The target is a DUF1918 domain-containing protein: MSTRQRNAPAYRPHVGELVLDRRTGRTGIYMDTIGGEHYLRPEGGGREWAAEPHHVAPAPETRDSAD

The starting antibody Fv, numbered sequentially along each chain: VH: QVQLVQSGAEVKKPGSSVKVSCKASGGSISRSYISWVRQAPGQGLEWMGWILPSVDLTNYAQKFQGRVIITADESSNTAYMELNSLKSEDTAVYYCAKSFLVRRRRTRRVTLNPFAIWGQGTMVTVSS VL: DIVLTQTPLSLPVSLGDQASISCRSSQSLLDSNGDNDLHWYLQKPGQSPKLLIYKASNRASGVPDRFSGSGSGTDFTLKISRVEAEDLGVYFCSQGRLQPTFTFGAGTKLELK

Every structure and binding change here is a model's prediction, not a measurement.

The first trial is heavy-chain V102->T + R103->S + light-chain S32->Y. V102 rests on target S65, R103 pairs its backbone with target R63 and S65, and S32 has no lasting contact. The result is computed to be unfavorable, so the starting design stays as the reference. The model cannot place the variant reliably, and no single substitution can be blamed.

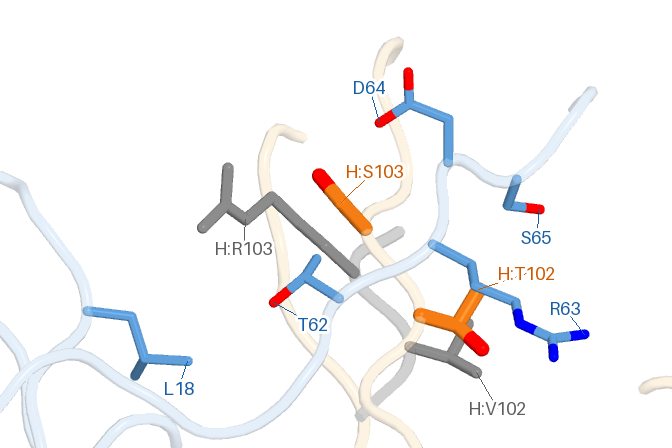
Heavy-chain R103->S + V102->T near target R63 and S65, with old side chains gray, new ones orange and target residues blue. These views use one predicted model apiece and draw its polar contacts as dashes; the text counts only contacts that most of the models share.

Next comes heavy-chain Y33->E + R109->E + V110->T. Y33 lies against target P60, R109 grazes target E43 and G44, and V110 meets target L18 and E43. The predicted effect is strongly negative, with no dependable pose. Lost nonpolar contact and a new negative charge near E43 are plausible causes.

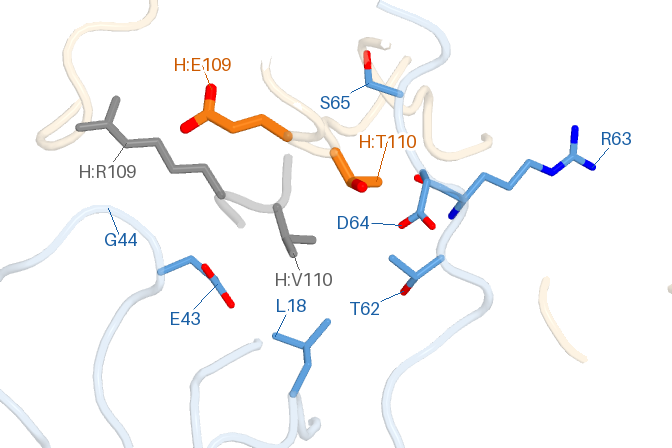
Heavy-chain V110->T + R109->E, overlaid on the earlier pose, near target L18, E43 and G44.

Now consider heavy-chain R104->S + A116->S. R104 only brushes target S65 and D67, and A116 has no regular partner. By the model, this variant is more likely to bind, and it becomes the reference. S104 still brushes S65 and S116 stays unengaged, but heavy-chain R105 gains a backbone hydrogen bond to S65. Perhaps the loop settles better, though either substitution could be responsible.

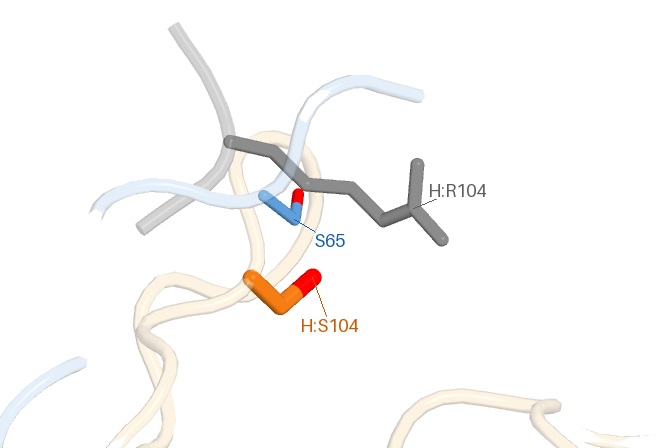
Heavy-chain R104->S beside target S65, with the old binder overlaid on the new pose.

The fourth trial is heavy-chain R31->F + R103->L. R31 hydrogen-bonds to the backbone of target A59, leans on P60 and pairs backbones with E61. R103, in this reference, also forms a salt bridge with target E43. The pair is computed to be highly unfavorable, and its placement is uncertain. Neither hydrophobic side chain can supply arginine's polar interactions, which may explain the loss.

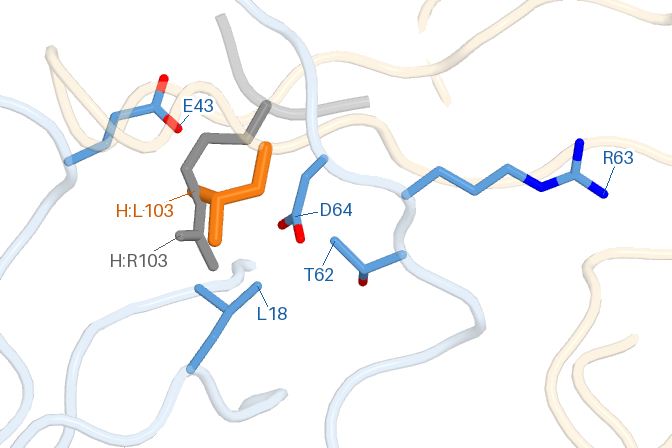
Heavy-chain R103->L among target L18, E43, T62 and D64.

Then we have heavy-chain R31->K + L52->V, at two positions that both touch target P60. The predicted effect is negative. Both new residues still reach P60, and K31 keeps the backbone pairing with target E61, but the hydrogen bond to A59 disappears. Positive charge alone may not replace arginine's geometry, although the shorter valine could also contribute.

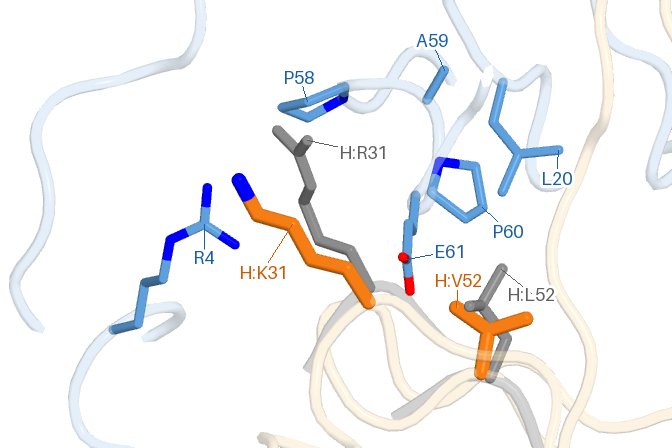
Heavy-chain R31->K + L52->V around target A59, P60 and E61.

In heavy-chain V55->D + R108->K, the valine sits against target L20 and R22, with a backbone hydrogen bond to R22, while the arginine skims target E43 and G44. The model finds this variant less likely to bind. D55 keeps both neighbors but loses the hydrogen bond, and K108 makes no consistent contact. A carboxylate beside leucine may be costly, even with R22 nearby.

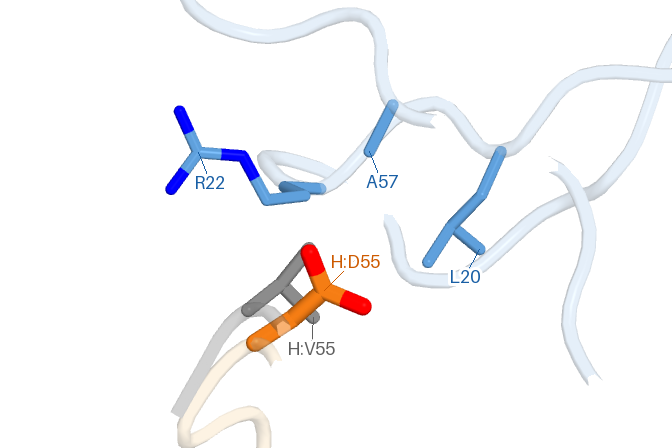
Heavy-chain V55->D next to target L20, R22 and A57.

The seventh trial combines heavy-chain R31->Y + L52->G + R105->M. R31 and L52 flank target P60, and R105 holds its backbone bond to target S65. The computed result is very unfavorable, and no convincing pose emerges. Glycine removes a packing side chain and two positive charges go too, so several losses may add up.

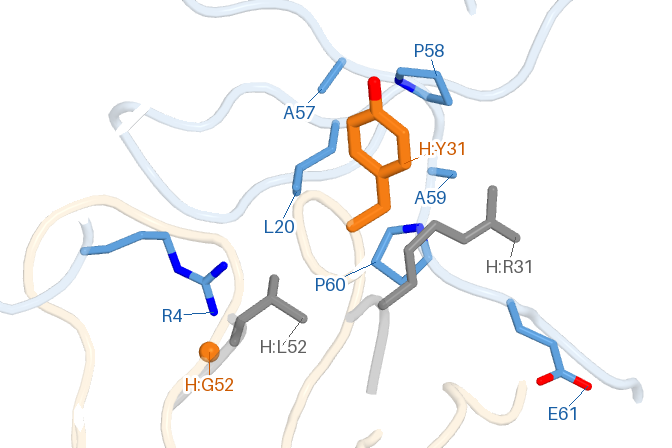
Heavy-chain R31->Y + L52->G near target L20, A59, P60 and E61.

Take heavy-chain D56->F + L101->F next. D56 has no stable target contact, whereas L101 nestles against target P60 and T62 and pairs backbones with E61 and R63. Binding is far less likely, by the model, which settles on no clear arrangement. A bulky ring at 101 might disrupt that pairing, but position 56 cannot be excluded.

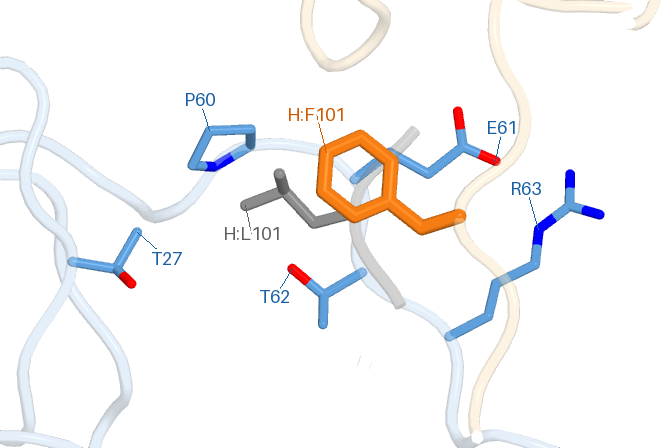
Heavy-chain L101->F, overlaid on the earlier pose, near target P60 through R63.

Heavy-chain R31->I comes alone, replacing the arginine that engages target A59, P60 and E61. Its predicted effect is negative, and the pose becomes unreliable. Here the loss belongs to position 31, probably because a branched hydrocarbon cannot donate a hydrogen bond to the A59 backbone.

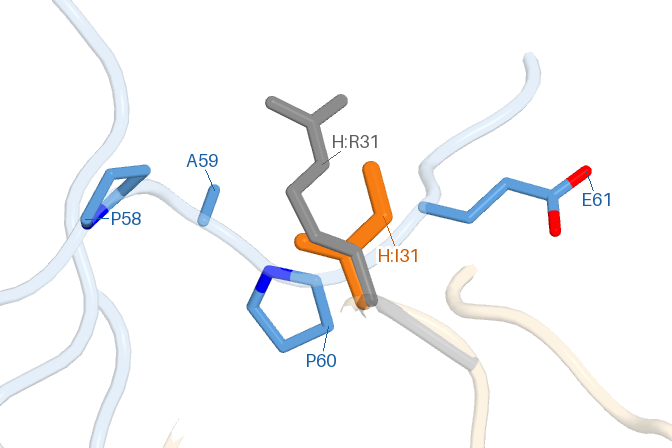
Heavy-chain R31->I alongside target P58 through E61.

The tenth trial is heavy-chain V110->I. In the current reference, this valine only grazes target T27. The substitution is computed to be favorable and joins the reference. Isoleucine reaches target L18 and E43, while heavy-chain R103 gains contact with target T62 and heavy-chain R108 with E43. The extra carbon may fill this patch better, although valine reaches the same residues in some other poses.

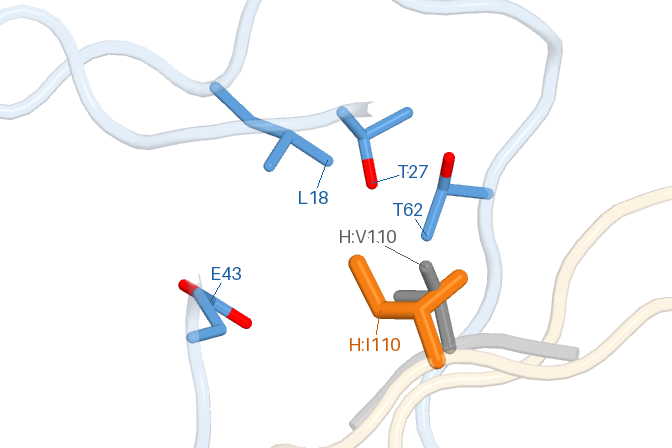
Heavy-chain V110->I among target L18, T27, E43 and T62.

We turn to heavy-chain V55->Q + R103->S. V55 touches target L20 and R22, and R103 now lies along target E43 and T62, with salt bridges to E43 and D64. The model predicts a large negative effect and offers no trustworthy pose. Serine cannot form those bridges, a likely cost, and glutamine may suit L20 poorly.

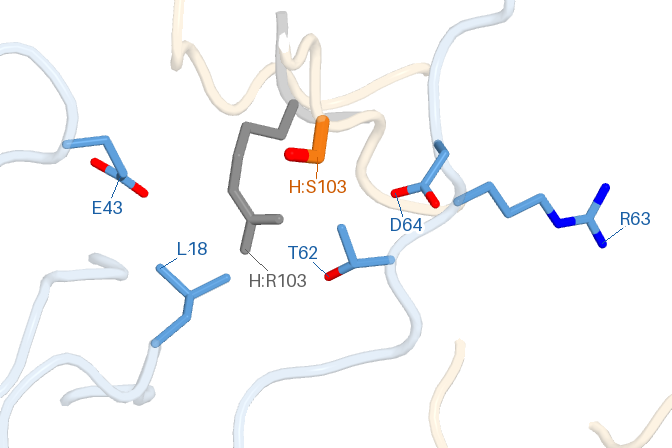
Heavy-chain R103->S near target E43, T62 and D64.

The twelfth trial is heavy-chain L52->I + F115->L + light-chain F102->Y. Only L52 steadily touches the target, at P60. The predicted effect is positive, and all three substitutions enter the reference. I52 keeps P60, the other two remain without steady contacts, and heavy-chain L57 now meets target R22. A subtle repositioning of the loops is possible, but the contacts do not reveal which substitution matters.

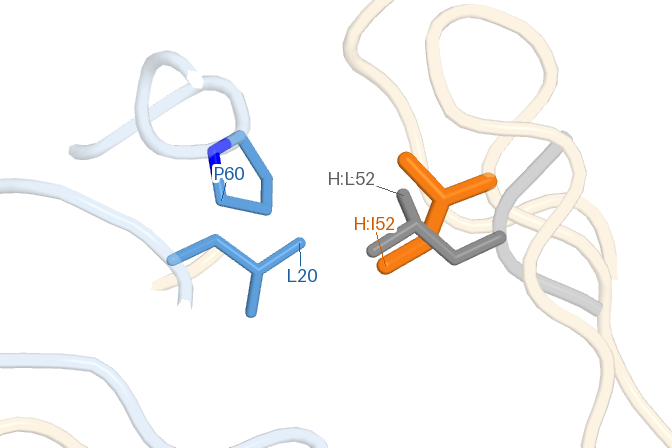
Heavy-chain L52->I beside target L20 and P60.

With heavy-chain F100->H, we exchange a ring that lies against target E61 and R63. The computed effect is about neutral, so the reference keeps phenylalanine. Histidine touches the same residues, suggesting that either flat ring can serve here.

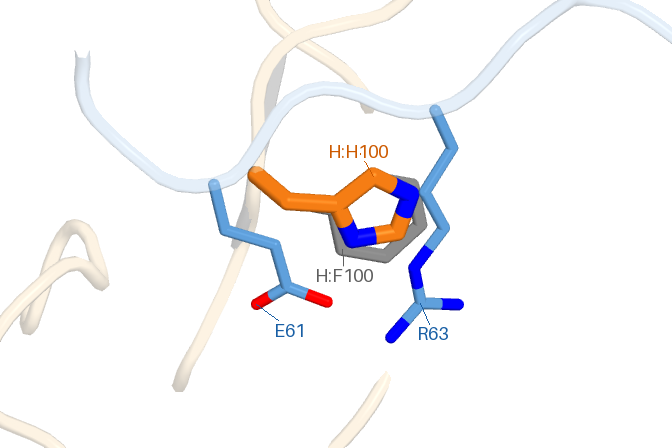
Heavy-chain F100->H against target E61 and R63.

Next is heavy-chain R103->F + I110->V. R103 bridges target E43 and D64, and I110 rests on target L18. This variant is less likely to bind, by the model. F103 preserves the backbone pairing but loses both salt bridges, and heavy-chain R105 lets go of target S65 and D67. V110 still contacts L18, yet it undoes an earlier gain, so both substitutions may contribute.

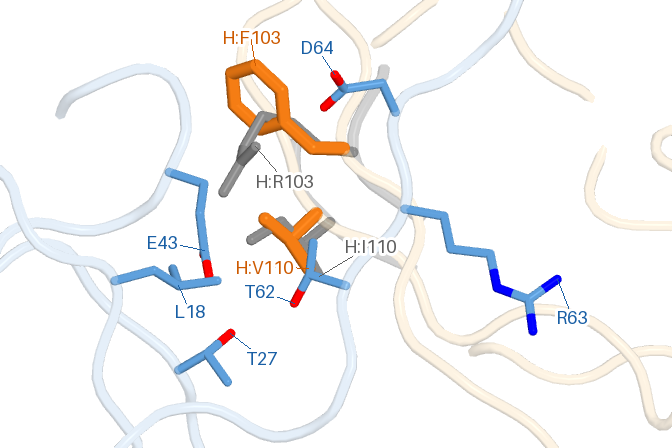
Heavy-chain R103->F + I110->V near target L18, E43 and D64.

The fifteenth trial brings heavy-chain R31->L + R103->K + S104->F. R31 engages target A59 through E61, R103 reaches target E43 and D64, and S104 lightly touches target S65. The combination is computed to be strongly unfavorable, and its position on the target is unresolved. Losing R31 is a likely factor, so we cannot tell whether lysine alone would serve at 103.

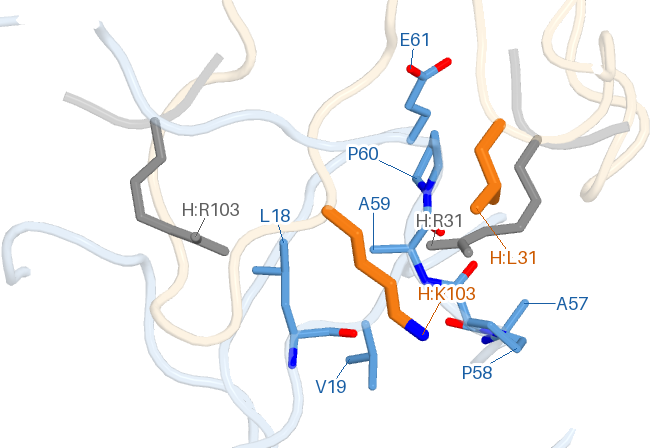
Heavy-chain R103->K + R31->L, overlaid on the earlier pose, with target L18 and A57 through E61.

Now take heavy-chain V102->T + R103->Y. V102 leans on target S65, beside the doubly salt-bridged R103. The predicted effect is sharply negative. T102 retains its contact and Y103 keeps the backbone pairing, but the bridges from 103 vanish and heavy-chain I52 loses target P60. Heavy-chain R105 picks up target D64, apparently without compensating. Backbone pairing alone seems insufficient.

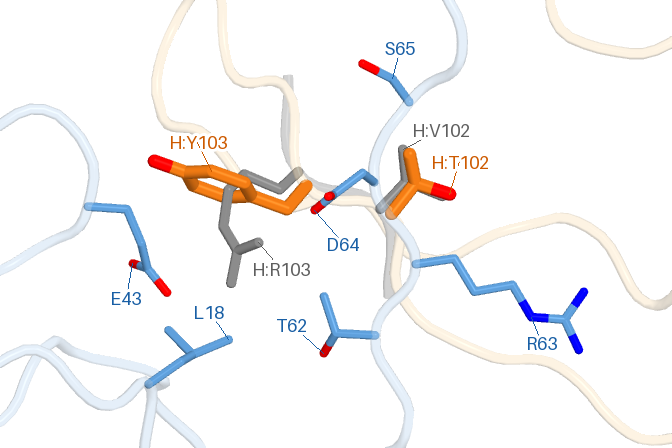
Heavy-chain R103->Y + V102->T near target E43 and T62 through S65.

The best design is therefore the reference from the twelfth trial, carrying heavy-chain L52->I + R104->S + V110->I + F115->L + A116->S + light-chain F102->Y. By the model, it is far more likely to bind than the start, with moderate confidence in its interface.

Its sequence is: VH: QVQLVQSGAEVKKPGSSVKVSCKASGGSISRSYISWVRQAPGQGLEWMGWIIPSVDLTNYAQKFQGRVIITADESSNTAYMELNSLKSEDTAVYYCAKSFLVRSRRTRRITLNPLSIWGQGTMVTVSS VL: DIVLTQTPLSLPVSLGDQASISCRSSQSLLDSNGDNDLHWYLQKPGQSPKLLIYKASNRASGVPDRFSGSGSGTDFTLKISRVEAEDLGVYFCSQGRLQPTYTFGAGTKLELK

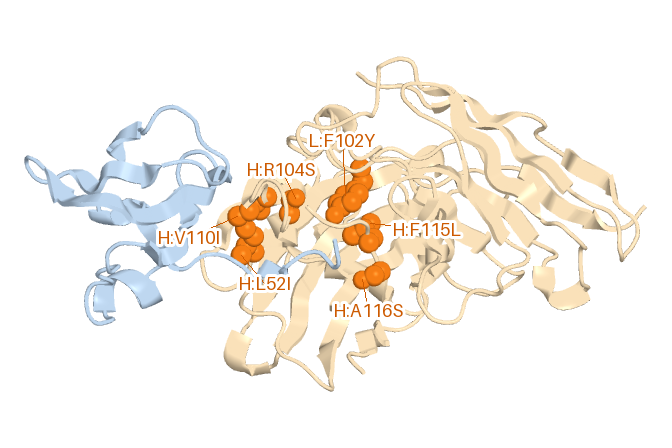
The whole final complex, with the target pale blue, the binder pale orange and side chains that differ from the start as orange spheres.

So what does this target want? The predictions favor a heavy-chain loop that pairs its backbone, through L101 and R103, with target E61, R63 and S65. They favor arginine at heavy-chain 31 for the backbone of target A59, and positive partners for the target's acids: heavy-chain K98 for E61, R108 for E43, and R103 for E43 and D64. Every variant lacking R103 fares worse, although none changes it alone.

Around those polar contacts, the predictions favor nonpolar packing, with heavy-chain Y33, I52 and L101 on target P60, isoleucine at heavy-chain 110 on target L18, and a flat ring at heavy-chain 100. They argue against replacing heavy-chain R31 or R103. More tentatively, since these substitutions come in groups, they disfavor heavy-chain acids at 33 or 109, smaller residues at 52, polar ones at 55 and extra bulk at 101.